A minibinder against a Roadblock/LAMTOR2 domain protein

A glutamate with two arginines for neighbours is the most distinctive residue of this site, an acid in basic company on one of the target's helices. Beside it runs a strip of methionines and leucines, and nearby lies a loop bearing lysines. The target is a Roadblock/LAMTOR2 domain-containing protein from unclassified Nitrososphaerota, and the sequence may represent just one domain of it.

Target sequence: MASKIENLEYVCKKIMDVDPTIRFVGVVNGKGKLIEGGPKQGVKPLVDQKESEMVLMEIALMARLRREHDIHLGPVNFTVSHREKVVLMTFPAGNDTIYVSATKEIDLGKVPFNISQILSSDIKK

The starting binder has 85 residues in three helices: SLEEKFEKLRKKFEKLLDEMEIAYQKFEESYEKSGGYSEETKKLFSALLKVRKKVVKVFLELYAVYKGNGNSDDFASFFAAFFIQ

Computed backbone of the complex, before any changes:
Amino acid sequence: MASKIENLEYVCKKIMDVDPTIRFVGVVNGKGKLIEGGPKQGVKPLVDQKESEMVLMEIALMARLRREHDIHLGPVNFTVSHREKVVLMTFPAGNDTIYVSATKEIDLGKVPFNISQILSSDIKK
Amino acid sequence: SLEEKFEKLRKKFEKLLDEMEIAYQKFEESYEKSGGYSEETKKLFSALLKVRKKVVKVFLELYAVYKGNGNSDDFASFFAAFFIQ
């Protein structure tokens, strides 16, 4: 089996290059730990480290709660939270979740679908 | 200390997420095998919901400790905000 870490690093870089509005791309495992990725060079975090830890745990929990409806609604392709200061997106990837943040100028009609397509092509088993 | 309490709760959260994963896999497999909600599937779904409640409770305790009050009295308010996201 090819190295999961090498594949994840490549996917994070590919997603980061999808659009100039992207600020952060990371892989959150099923326990709420960031196992790959990070901010775009030069981007300053909006939250401190402890709040970031809470956000990562929330991502893992919400992915599990949303999955409970997959039997009737199908699996989640992505989620979007549009905030005054940032756009946050999550993309399920097996037991992991791809976490992406972007500035509010992001084209939500295109970019989340482009990211989803990359994941379908590059991570799909 | 609050930091020690936070780390204990974080480890419990991680363990419960592992338990929730196992409960979900059992439920999903049963649902697919029976083509619906057999009696066994209903029991497995109930077990999944019990673990889910524990995970959510621990997460709310983590959030309370993170905010420095060590109390989860705001469960209903936090839960509502949590689902709105």

All structures and outcomes here are computed, and none has been confirmed by experiment. Each mutant is made from the incumbent, the best design so far, and compared with it.

1. S72D puts an acid in a binder loop, where the serine has no lasting contact with the target. The likely effect is that predicted binding gets neither stronger nor weaker. The aspartate finds no partner either, presumably because it is too far from the target to matter. The starting design remains the incumbent.

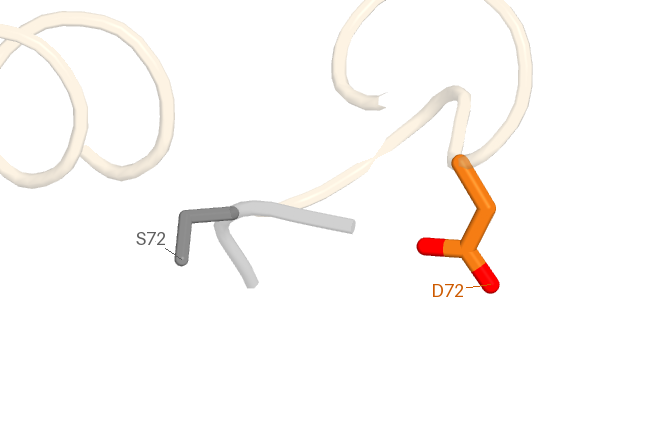
S72D, with no target residue near enough to draw; close-ups show the old side chain in gray, the new in orange and target residues in blue. These views use one predicted model apiece and draw its polar contacts as dashes; the text goes by what most predictions agree on, which may be fewer bonds.

2. Y24L replaces a helix 1 tyrosine that rests against the target's R67. According to the prediction, this makes the binder better at holding the target. The leucine touches the target's R64, R67 and E68, and the binder's E28 gains a salt bridge to R67. Long charged side chains have greasy stems, which may suit a wholly nonpolar neighbour better than one tipped with a hydroxyl. Y24L is carried forward.

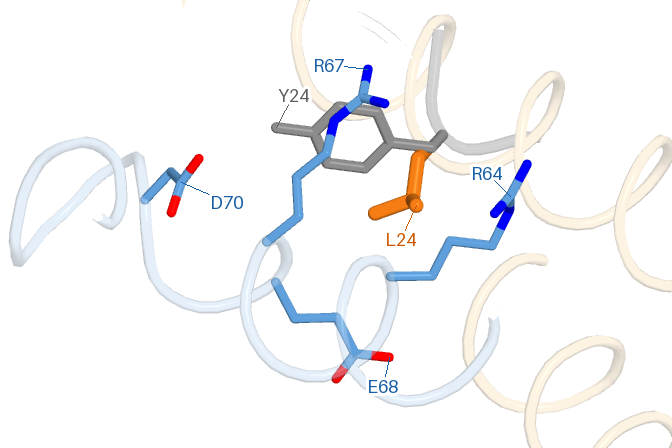
Y24L with target residues R64, R67, E68 and D70.

3. Y66E removes a helix 2 ring that lies against the target's K50, E51 and M54. Following the replacement, predicted binding is essentially unaltered. The glutamate still reaches K50 and M54, but sits near the like charge of the target's D48. The ring appears dispensable, and the acid offers no net gain, so the incumbent stays.

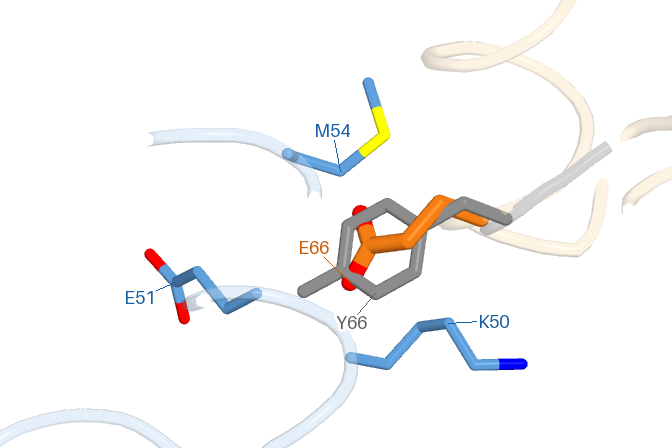
Y66E with target residues K50, E51 and M54.

4. E21D/L48Y/S77D alters all three helices. E21 forms salt bridges with the target's R64 and R67, L48 touches the target's E68, and S77 has no regular partner. The combination seems to enhance predicted affinity. D21 keeps the bridge to R64 alone, Y48 adds a hydrogen bond to its contact with E68, and D77 stays clear of the target. The binder's R10 also gains a hydrogen bond to the backbone of target K31. The new bond to E68 is a plausible contributor, but no replacement can be credited separately. All three enter the incumbent.

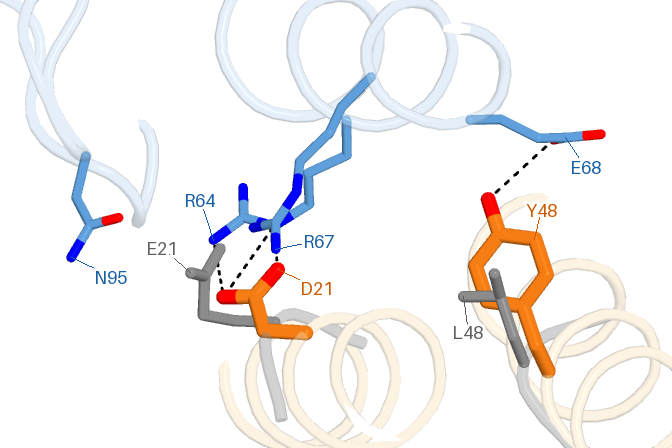
E21D and L48Y with target residues R64, R67, E68 and N95.

5. Y66E is tried on this new background, where the tyrosine still meets the target's K50, E51 and M54. The likely effect is that modelled binding stays about as strong. E66 touches K50 and M54 while approaching the target's acidic D48 and E51. Nonpolar contacts appear elsewhere, including binder L62 with target M54, and may offset any repulsion. The tyrosine is retained.

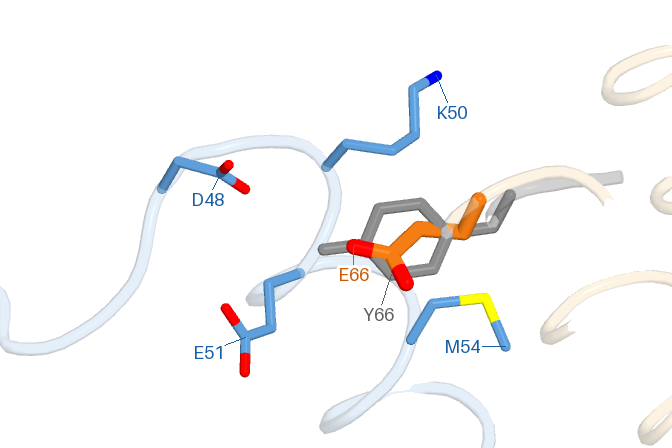
Y66E with target residues D48, K50, E51 and M54.

6. F59Y adds a hydroxyl to a helix 2 ring seated among the target's M54, M57, E58 and L61. According to the prediction, the binder is no better or worse at holding the target. The tyrosine has the same neighbours, which suggests that the ring does the work and the hydroxyl is merely accommodated. F59 stays.

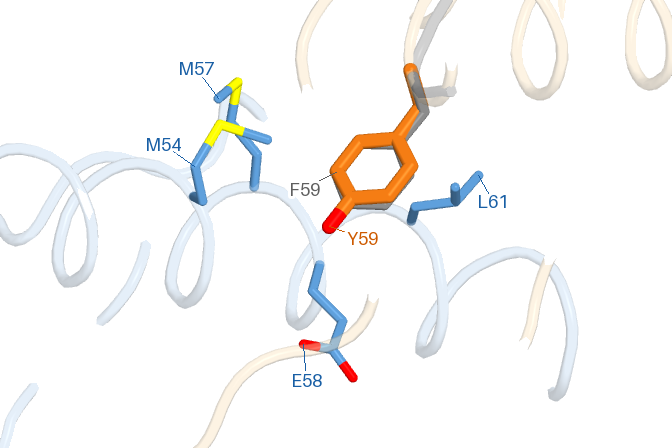
F59Y with target residues M54, M57, E58 and L61.

7. R52M replaces a helix 2 arginine that leans on the target's L65 and forms a salt bridge with its E68. Following R52M, predicted binding is greatly reduced. Methionine preserves the L65 contact, but has no charge to offer E68. Since the other contacts hold, the lost salt bridge is the most likely cause. The incumbent keeps its arginine.

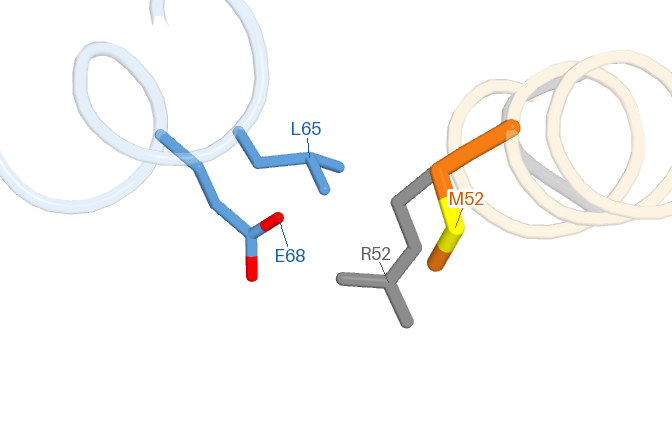
R52M with target residues L65 and E68.

8. L17Y/F59M/F78M changes a helix 1 leucine touching the target's R64, the ring seated among the target's M54, M57, E58 and L61, and a helix 3 residue with no stable target contact. Together they seem to diminish predicted affinity sharply. The mutant cannot be placed reliably on the target, so its contacts offer no explanation. Crowding at 17, loss of the ring at 59 and a disturbed binder core are all conceivable. None of the replacements is kept.

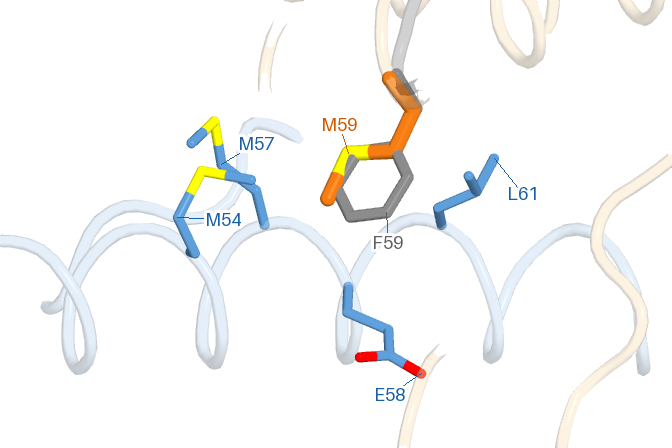
F59M, one replacement in this mutant, with target residues M54, M57, E58 and L61.

9. D21Y replaces the aspartate that touches the target's R64 and pairs with its charge. The likely effect is that predicted binding gets much weaker. The tyrosine lies against the target's R64 and N95, but the salt bridge is gone. The binder's L17 also loses R64, and its R10 loses the hydrogen bond to the target's K31 backbone. A bulky neutral ring is probably a poor substitute for an acid beside these arginines. D21 stays.

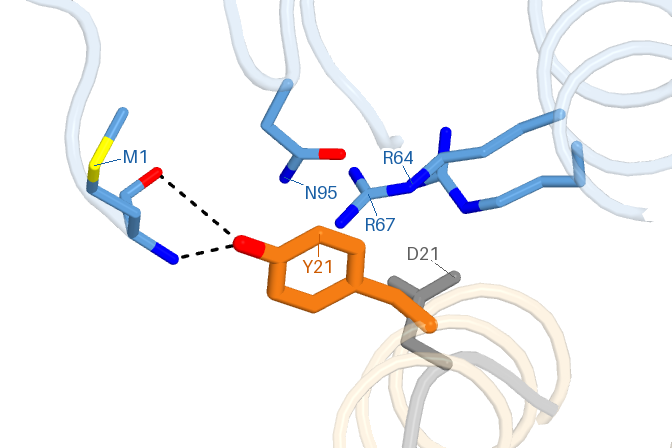
D21Y with target residues M1, R64, R67 and N95.

10. E3D/R52I/F75L combines replacements at E3 and F75, neither in steady touch with the target in the incumbent, with one at the arginine that meets the target's L65 and E68. According to the prediction, the binder becomes far worse at holding the target. No trustworthy bound arrangement emerges. Losing the charge at 52 would fit the result for R52M, although the other replacements may contribute. The incumbent is unchanged.

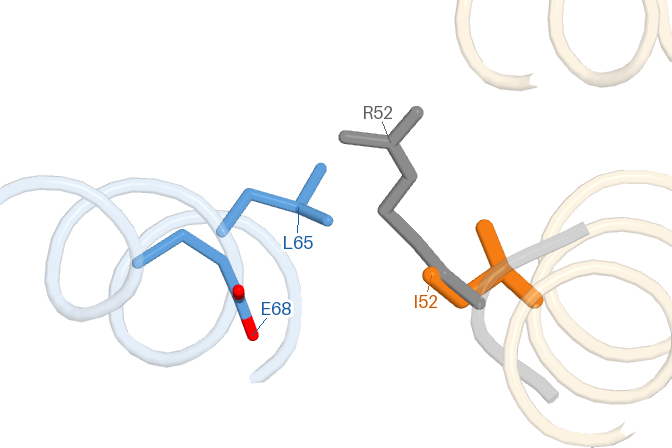
R52I, one replacement in this mutant, with target residues L65 and E68.

11. L24F returns a ring to position 24, where the leucine now touches the target's R67 and E68. Following L24F, predicted binding is enhanced. The phenylalanine has the same partners, and the binder's D21 gains a salt bridge to R67 as its E28 loses one. The binder's Y31 also gives up a hydrogen bond to the target's H72. Leucine has outdone tyrosine here and phenylalanine now outdoes leucine, so a broad nonpolar face without a hydroxyl may fit best. F24 is carried forward.

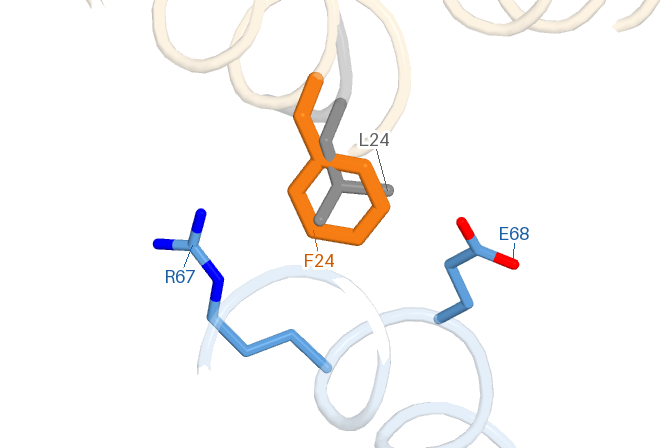
L24F with target residues R67 and E68.

12. Y66E is tested with F24 in place, the tyrosine again lying against the target's K50, E51 and M54. It seems to leave predicted affinity intact. The glutamate keeps K50 and M54 and sits close to the target's D48 and E51, with no contacts changing elsewhere. Attraction to the lysine may roughly balance repulsion from the acids. The incumbent stands.

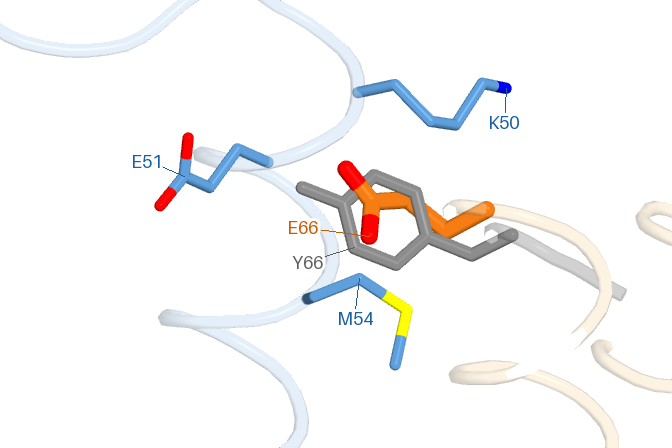
Y66E in the F24 background, with target residues K50, E51 and M54.

13. V55T/Y63F/Y66E falls entirely in helix 2. V55 only grazes the target's L61, Y63 touches its M54, and Y66 meets its K50, E51 and M54. The likely effect is that computed binding gets neither stronger nor weaker. Each new side chain keeps those neighbours, with E66 again near the target's acids. The binder's R10 and E14 lose hydrogen bonds to the target's K31, while R10 gains a salt bridge to the target's E53. These positions look tolerant, though opposing effects could be cancelling. The mutant is not adopted.

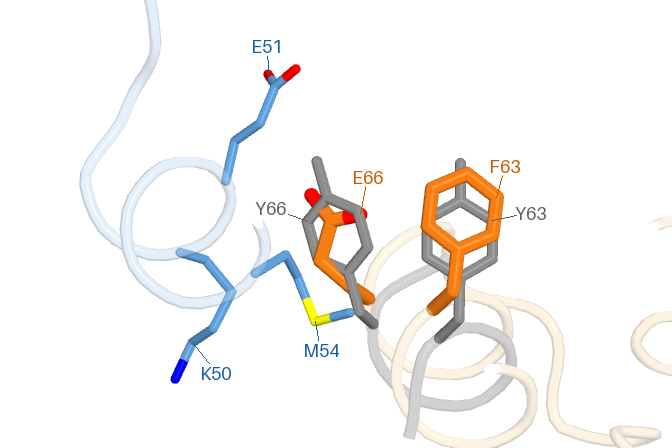
Y66E and Y63F with target residues K50, E51 and M54.

14. F59Y revisits the ring surrounded by the target's M54, M57, E58 and L61. According to the prediction, the binder holds the target about as well as before. All those contacts survive, and the hydroxyl again finds no hydrogen bond to the target. Either ring apparently serves, and the incumbent keeps phenylalanine.

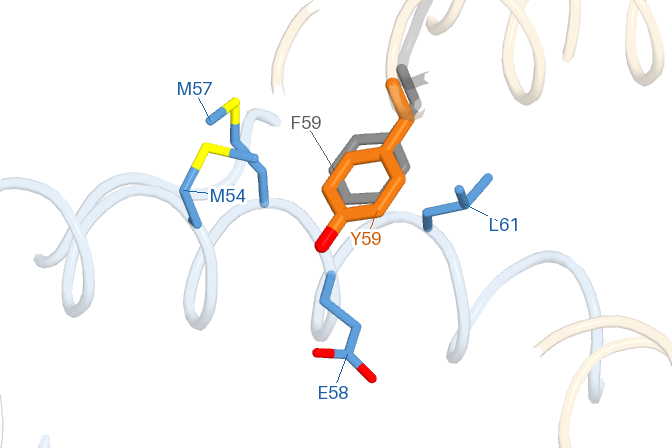
F59Y in the F24 background, with target residues M54, M57, E58 and L61.

15. Y48W/A81N/Q85D replaces the tyrosine that touches and hydrogen-bonds to the target's E68, along with two residues near the binder's C terminus that have no consistent target contact. Following these replacements, predicted binding is reduced. W48 only brushes the target's R64 and E68, and the hydrogen bond disappears. N81 grazes the target's R83, and D85 finds no partner. A weaker hold on E68 is a reasonable explanation, but Y48W is not tested alone. The incumbent stays.

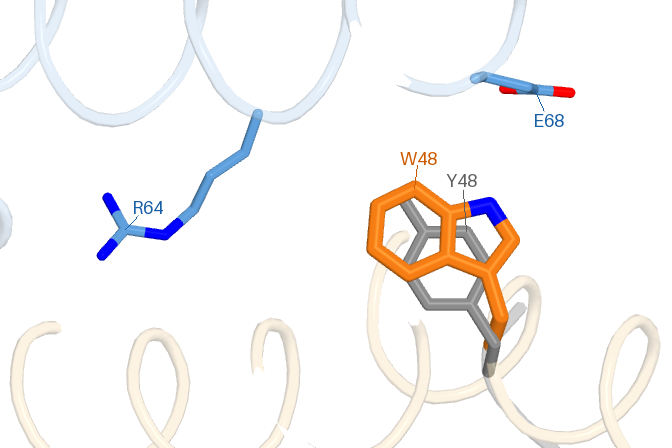
Y48W, one replacement in this mutant, with target residues R64 and E68.

16. D21E/Y31V/R52M changes the acid bridging the target's R64 and R67, a helix 1 ring resting on its I71, and the arginine that meets its L65 and E68. The combination seems to diminish predicted affinity severely. The modelled placement is too uncertain to read contacts from. R52M is very costly by itself and could account for the result, whereas glutamate at 21 reaches both arginines in the starting design. The effect of Y31V remains unknown, and nothing is carried forward.

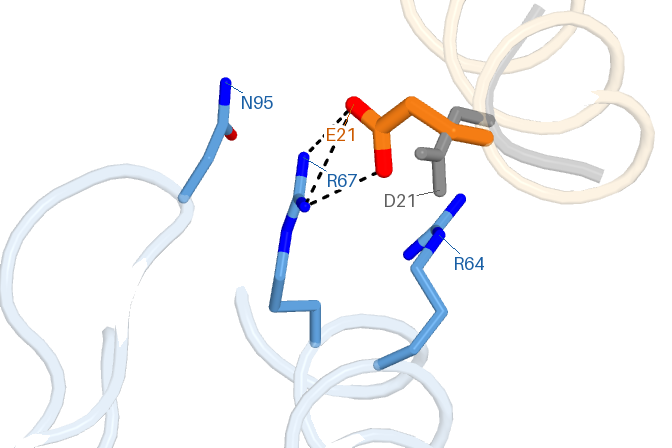
D21E, one replacement in this mutant, with target residues R64, R67 and N95.

17. E14K reverses a charge on helix 1. The glutamate forms a salt bridge with the target's K33, and both touches its K31 and shares a backbone hydrogen bond with it. The likely effect is that predicted binding gets far weaker. K14 still touches K31, but both polar links vanish, as does the hydrogen bond from the binder's R10 to K31. A positive charge facing a loop of lysines is probably repelled. E14 stays.

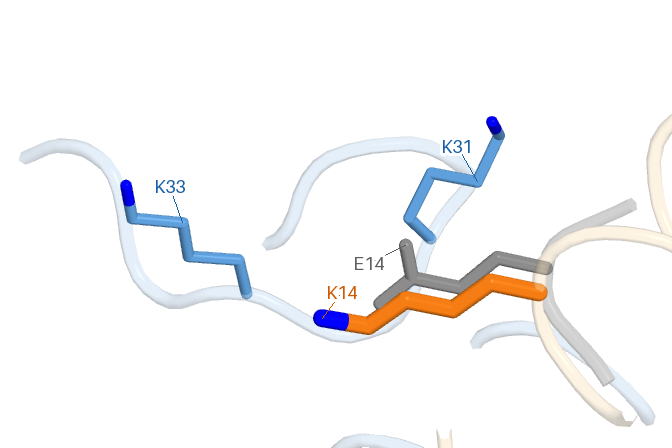
E14K with target residues K31 and K33.

18. Q25D places an acid at a helix 1 position with no persistent target contact. According to the prediction, it makes the binder no better or worse at holding the target. The binder's D25 and E28 both gain salt bridges to the target's R67, while its D21 loses one. The arginine appears simply to exchange partners, and the incumbent is retained.

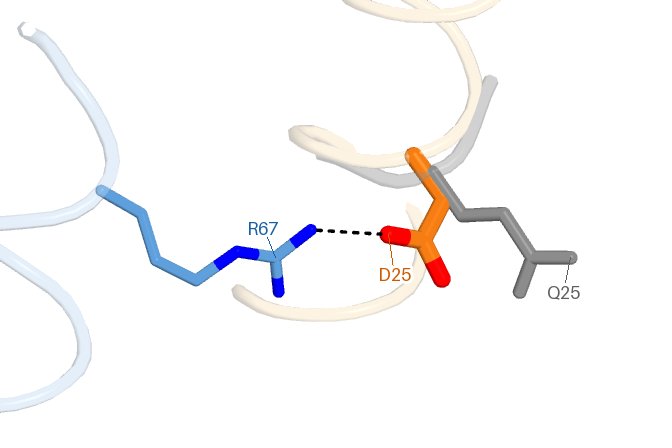
Q25D with target residue R67.

The best design overall is the incumbent from mutant 11, which differs from the start by E21D/Y24F/L48Y/S77D. It is predicted to bind far better than the starting design, and its interface is modelled with confidence.

Final sequence: SLEEKFEKLRKKFEKLLDEMDIAFQKFEESYEKSGGYSEETKKLFSAYLKVRKKVVKVFLELYAVYKGNGNSDDFADFFAAFFIQ

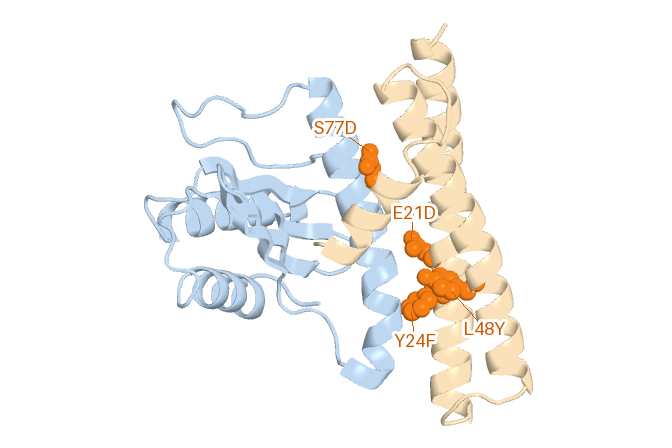
The whole final complex, with the target pale blue, the binder pale orange and side chains that differ from the start as orange spheres.

The predictions favor a binder that answers the charges on either side of the target's nonpolar strip. The target's E68 is best served by arginine at binder position 52, probably helped by a hydrogen bond from tyrosine at 48. The target's R64 and R67 call for an acid at 21, with a hydroxyl-free nonpolar side chain at 24, preferably phenylalanine, lying against R67 and E68. The loop bearing the target's K31 and K33 wants an acid at 14. The binder's D18 also pairs with K31, though it is never varied.

Along the strip, either phenylalanine or tyrosine at binder position 59 covers the target's M54, M57 and L61. The binder's F6, F13, M20 and F82 add nonpolar contact there, and its F27 and Y31 cover the target's I71, but their individual worth is untested. Position 66 accepts tyrosine or glutamate, and positions 55 and 63 appear to tolerate replacements of similar shape.

The predictions argue most clearly against removing the charge at 52, putting a bulky neutral ring at 21 or placing a positive charge at 14. Tryptophan at 48 is suspect on weaker evidence, and an extra acid at 25 or 72 brings no expected gain.